Side-chain requirements for a minibinder against a DUF2513 domain

The site on this bacterial DUF2513 domain-containing protein poses a problem of mixed chemistry. Hydrophobic side chains lie on strands and an adjoining loop, among charged residues and backbone groups available for hydrogen bonding. A binder must cover the nonpolar surface without leaving polar groups buried and unpaired.

Target sequence: MKRDLELIRDLLFAIEASPEVDMVASLREKGYSEEQVGFHSYLLGDAEYARVIDVTTMGHVLPQALAINLTWKGYEFLDSARESNRWKKAKGALSKVGNTSFDVIVALLKEYAKQELGL

The starting design, a 65-residue minibinder that met the site with two helices, was: SEAQLERNARRMIARGLREKRRQRDEAGLKSEEARREYDEYIEEGYQKKLEQVRREIAELRRENA

All structures and shifts in binding described here came from computation, not experiment. Each mutant was built on, and compared with, the current lead, initially the starting design. Residues belong to the binder unless assigned to the target.

1. The first mutant combined R15K, E19K and K20T. R15 had formed a salt bridge with target E34 and touched its E35 and Q64, while E19 and K20 lay against the target loop at M58 and G59. Computed binding went down sharply, and no reliable pose emerged. Lysine keeps arginine's charge but not its broad hydrogen-bonding head, which may have mattered.

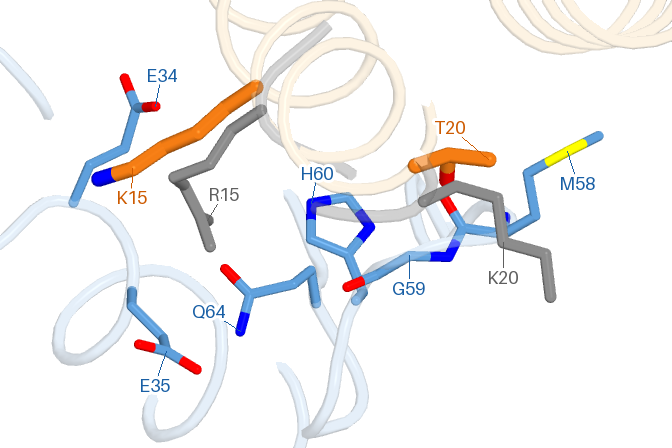
R15K and K20T near target E34, E35, M58 and G59, with old side chains gray, new ones orange and target residues blue. These views use one predicted model apiece and draw its polar contacts as dashes; the text counts only contacts that most of the models share.

2. L5W, G45Y and E56Q came next. L5 had rested on target L66 and I68, G45 had grazed target T57 and M58, and E56 had lain against target I53. The modelled interaction got stronger, and this mutant became the current lead. W5 additionally reached target P19, Y45 covered target T57 and M58 and hydrogen-bonded to the latter's backbone, and Q56 bonded to the backbone of target D54. Added surface and backbone pairing plausibly shared the credit.

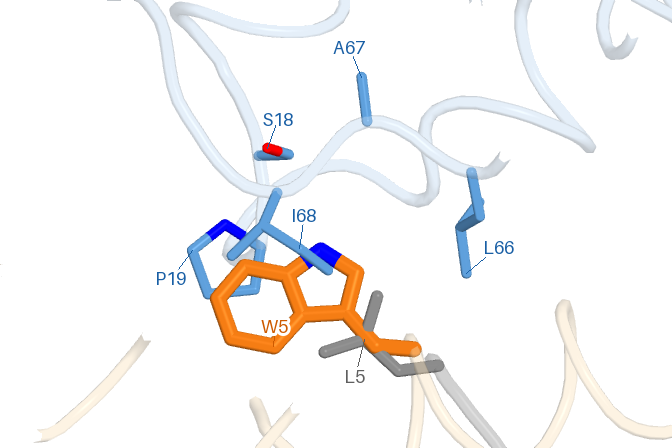
L5W beside target P19, L66 and I68.

3. I13Q, R15L and Y41F altered residues that had, respectively, packed against target V55 and T57, paired with target E35 in this lead, and touched target M58. The predicted effect was strongly negative, leaving no trustworthy pose. Both a polar group at a hydrophobic contact and the loss of a positive charge were possible causes.

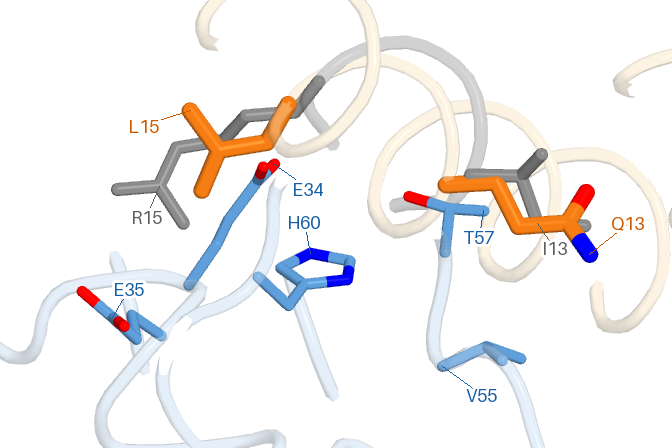
I13Q and R15L with target E34, E35, V55 and T57.

4. L60I replaced a leucine lying against target R51 and I68. Computed binding went up, and the change was kept. Isoleucine had the same partners, while V53 regained a contact with target I53. Its different branching may have let the second helix sit better on the strands.

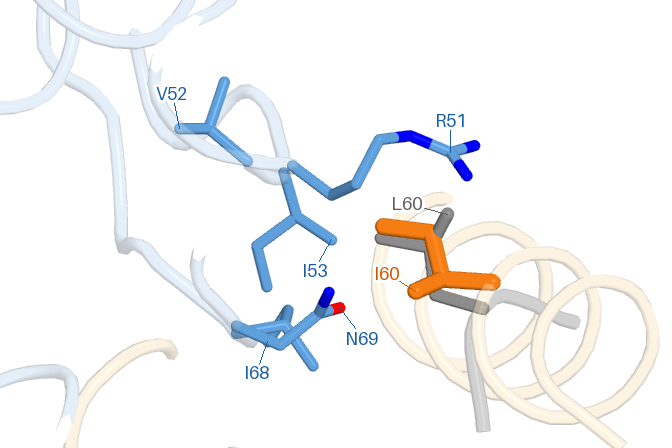
L60I next to target R51, I53 and I68.

5. N8L, I13F and E63K were tried together. N8 had hydrogen-bonded to target D22 and touched its V24 and L66, I13 had rested on target V55 and T57, and E63 had formed a salt bridge with target R51. The modelled interaction got weaker. L8 retained only target L66, F13 kept the old partners, and K63 put a positive charge beside target R51. That repulsion was a likely, though unisolated, cost.

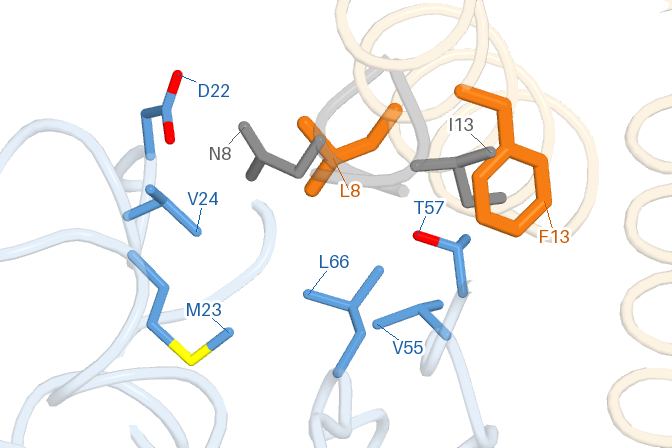
N8L and I13F among target D22, V24, V55, T57 and L66.

6. R15K, I57R and E63I affected the salt bridges to target E34 and R51 and the packing of I57 against target I53. Computed binding fell steeply, and the binder could not be placed with confidence. Altering both ion pairs while bringing charge to a nonpolar contact may have been too disruptive.

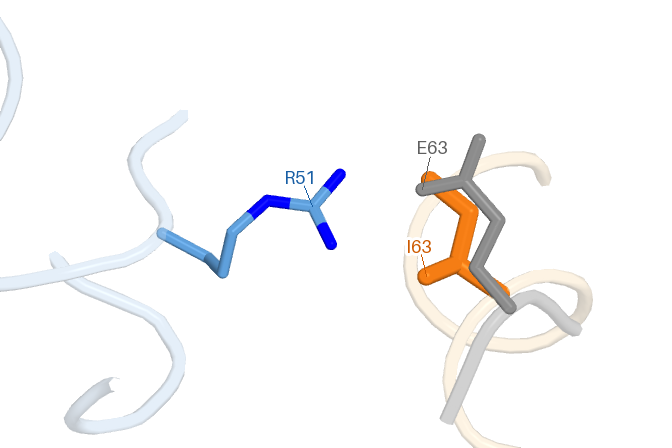
E63I near target R51, with the mutant overlaid on the earlier design's pose.

7. This mutant carried A9K, Y45F and I60V. A9 had just reached target I53, V55 and L66, Y45 had covered target T57 and M58 with a backbone hydrogen bond, and I60 had met target R51 and I68. The predicted effect was large and negative, with no dependable pose. Lysine may have crowded the hydrophobic patch, although the lost hydroxyl and the smaller valine could also have contributed.

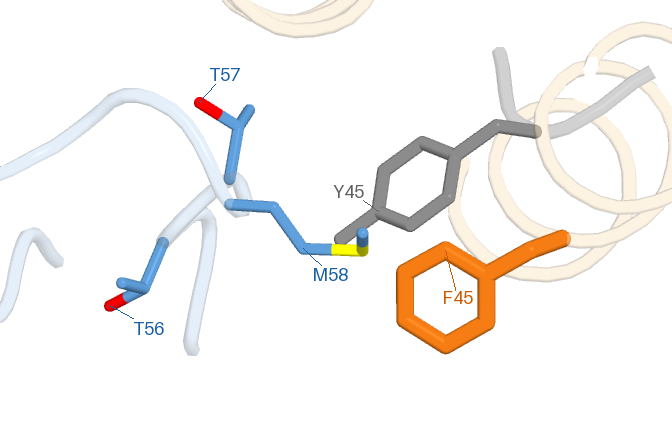
Y45F beside target T56, T57 and M58.

8. E19H changed a glutamate that only brushed target G59. Computed binding was essentially unchanged, and the current lead stood. H19 made no lasting contact, suggesting that this position was peripheral.

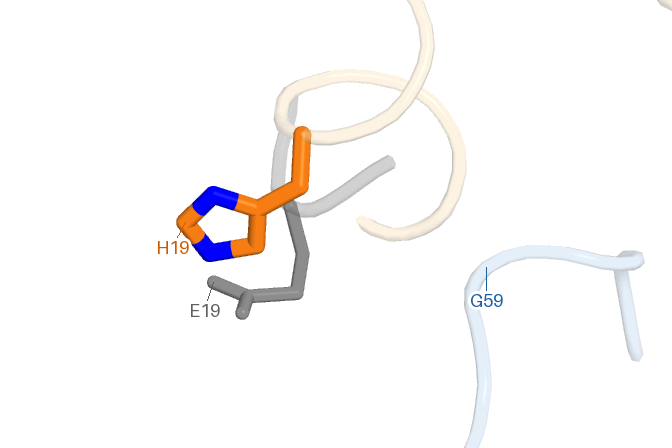
E19H near target G59.

9. K20E reversed the charge of a residue resting on target M58 and G59. The predicted effect was about neutral, and the change was not kept. E20 still touched target M58, so the sign of the charge seemed to matter little here.

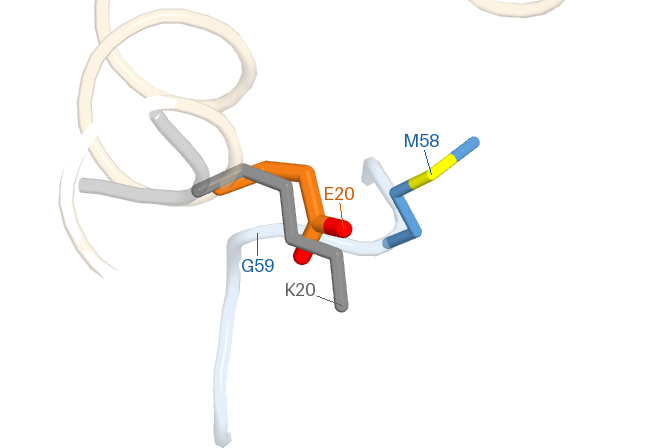
K20E with target M58 and G59.

10. I60Y replaced the isoleucine against target R51 and I68. The modelled interaction got much weaker. Tyrosine kept those partners, reached target I53 and hydrogen-bonded to the backbone of target V52, while N64 lost its bond to target N69. The ring may have been too bulky for the helix to settle, despite its added contacts.

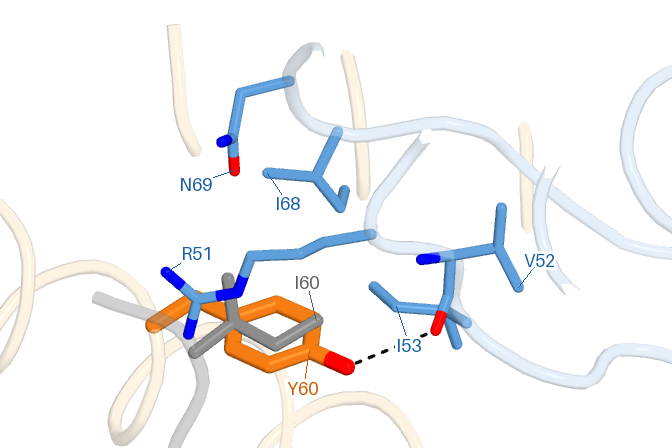
I60Y among target R51, V52, I53, I68 and N69.

11. Q4E, N8E and A14E added acidic groups to the first helix. Q4 had touched target D22, N8 had bonded to it and met target V24 and L66, and A14 had no regular partner. The predicted effect was positive, and the mutant became the current lead. Of the new residues, only E8 held a steady contact, with target L66. On the second helix, E63 gained packing and N64 a hydrogen bond, both with target R51, but other contacts were lost, and the interface did not clearly explain the gain.

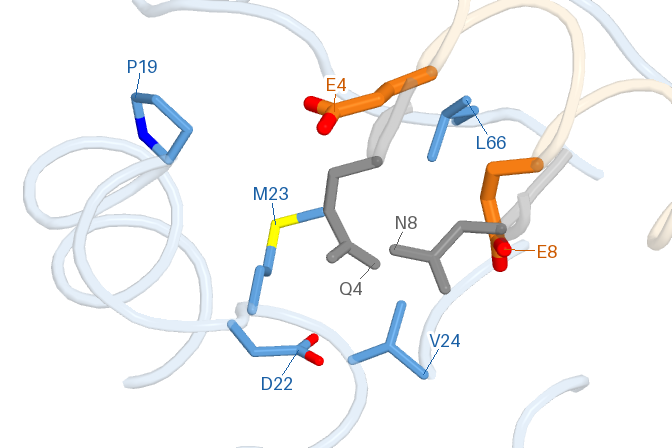
N8E and Q4E near target D22, V24 and L66.

12. W5Q, M12V and G16D followed. W5 had rested on target I68, M12 had spanned target V55 and L66, and G16 had skimmed the target loop. Computed binding went down markedly. Q5 still met target I68, V12 no longer reached target L66, and D16 hydrogen-bonded to target T57, which I13 and L17 ceased to touch. The aspartate may have displaced useful packing as the other changes reduced hydrophobic cover.

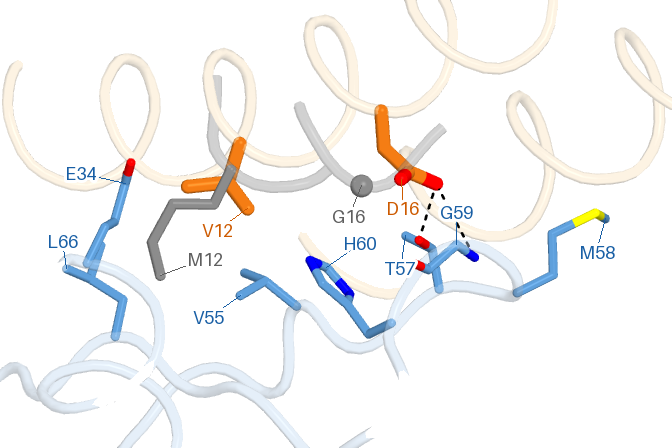
M12V and G16D with target V55, T57 and L66.

13. L17A, V53I and Q56H were combined. L17 had touched target T57, and V53 and Q56 had flanked target I53, with Q56 also bonding to the backbone of target D54. The modelled interaction weakened greatly. The binder shifted pose: A17 lost contact, the new isoleucine met target L66 and I68, and H56 moved to target D22, V24 and L66. The original arrangement had apparently lost its support.

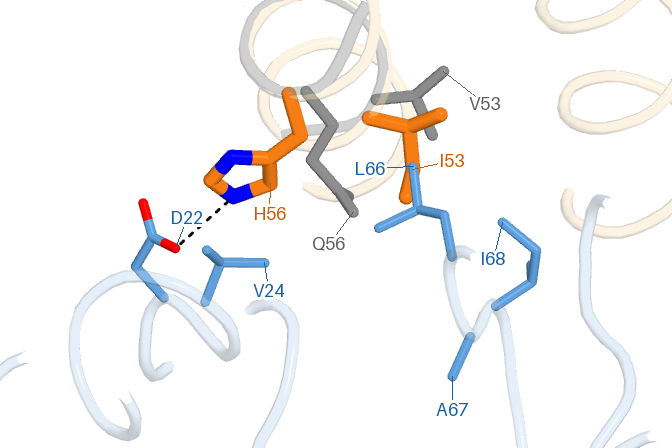
Q56H and V53I near target D22, V24, L66 and I68, with the old binder overlaid on the new pose.

14. Q56L alone replaced the glutamine that lay on target I53 and D54 and bonded to the latter's backbone. The predicted effect was strongly negative. Leucine still touched target I53 but could not make the hydrogen bond, pointing to the amide as an important anchor.

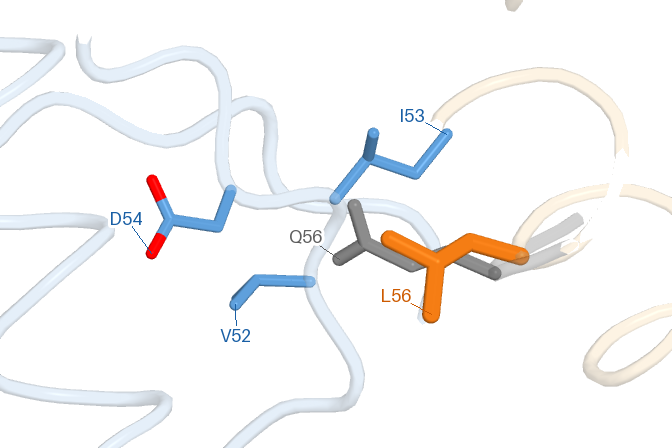
Q56L beside target V52, I53 and D54.

15. V53A shortened a side chain that packed against target I53. Computed binding went down. Alanine scarcely reached that residue and probably left hydrophobic surface poorly covered.

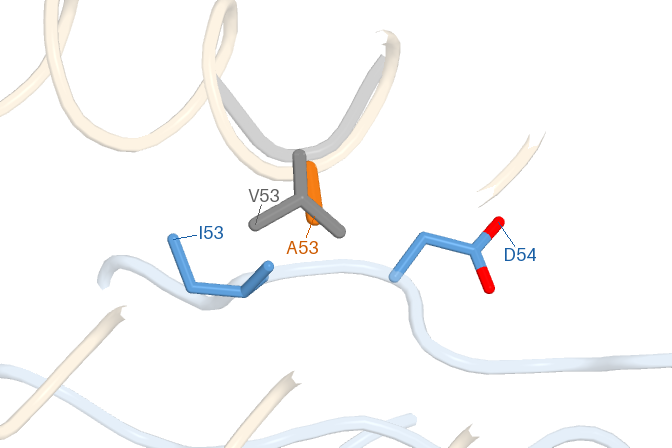
V53A near target I53 and D54.

16. Y45Q replaced the tyrosine that covered target T57 and M58 and bonded to the loop backbone. The modelled interaction got weaker. Q45 touched only target M58, and new contacts from K49 to target D54 and V55 did not compensate. The ring, the hydroxyl or both were probably missed.

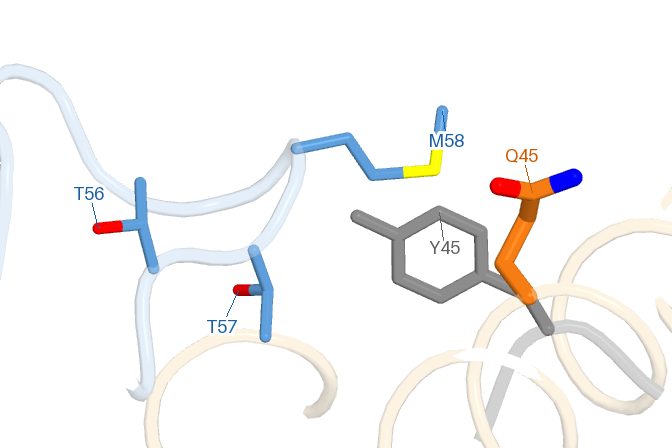
Y45Q with target T56, T57 and M58.

17. L17G, K20E and I57L altered contacts with target T57, the adjacent M58 and G59, and target I53, respectively. Computed binding dropped sharply. G17 merely grazed target G59, E20 lost contact, and L57 stayed on target I53. Because K20E had been neutral in an earlier lead, suspicion fell on the others, especially glycine, which removes packing and tends to destabilize helices.

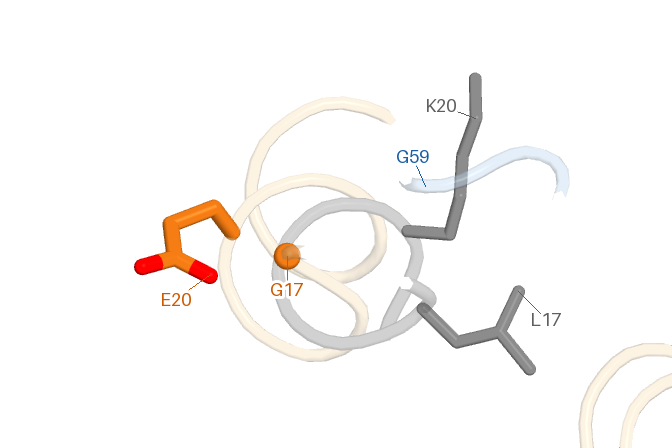
K20E and L17G near target G59, with the old binder overlaid on the new pose.

18. R15D, Q56N and I60F changed the residues engaging target E34, target I53 and D54, and target R51 and I68. The predicted effect was heavily negative. In a different pose, D15 had no stable partner, N56 bonded to target D22, and F60 lay on target V55, H60 and Q64. Charge reversal, a shorter amide and a bulky ring could each have unsettled the original fit.

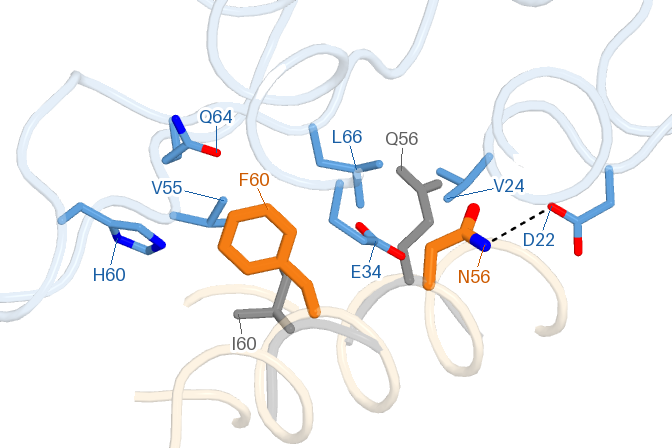
I60F and Q56N with target D22, V55, H60 and Q64, the old binder overlaid on the new pose.

19. R15Y, Y45L and N64S replaced the salt bridge partner of target E34, the tyrosine on target T57 and M58, and an asparagine bonded to target R51 and N69. The modelled interaction became far weaker. Y15 barely reached target E34 and H60, L45 kept only target M58, and S64 lost contact. The combined loss of polar anchors was the likely reason.

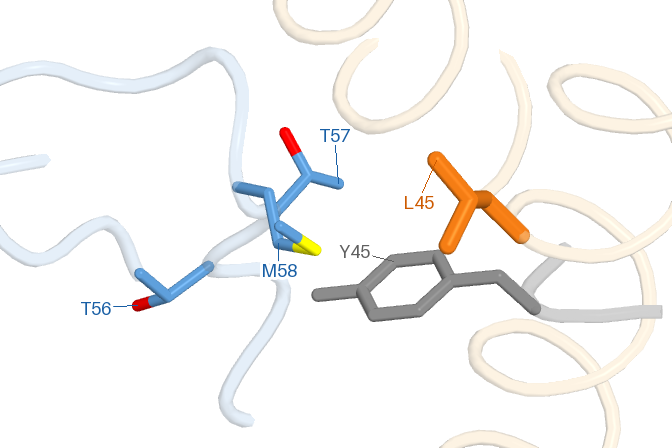
Y45L beside target T56, T57 and M58.

The best design was mutant 11, carrying Q4E, L5W, N8E, A14E, G45Y, E56Q and L60I. Its interface was modelled with confidence, and its predicted binding was far stronger than at the start. Its sequence was: SEAEWEREARRMIERGLREKRRQRDEAGLKSEEARREYDEYIEEYYQKKLEQVRRQIAEIRRENA

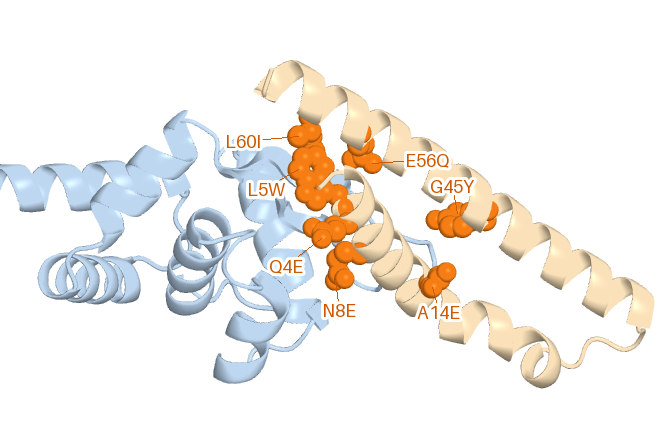
The final complex, with the target pale blue, the binder pale orange and side chains that differ from the start as orange spheres.

For this target, the predictions favored close hydrophobic packing secured by backbone hydrogen bonds. Single changes gave the firmest evidence: glutamine at 56 for the backbone of target D54, tyrosine at 45 for target T57 and M58, valine over alanine at 53 against target I53, and isoleucine over leucine or tyrosine at 60. Combined changes suggested, less certainly, keeping nonpolar residues at 5, 12, 13, 17 and 57, arginine at 15 for target E34, and E63 and N64 for target R51. Positions 19 and 20 tolerated the single substitutions tried there. The predictions argued against an aromatic ring at 60, loss of the glutamine at 56 and, more tentatively, large or charged side chains at 9 and 16 or positive charge beside target R51.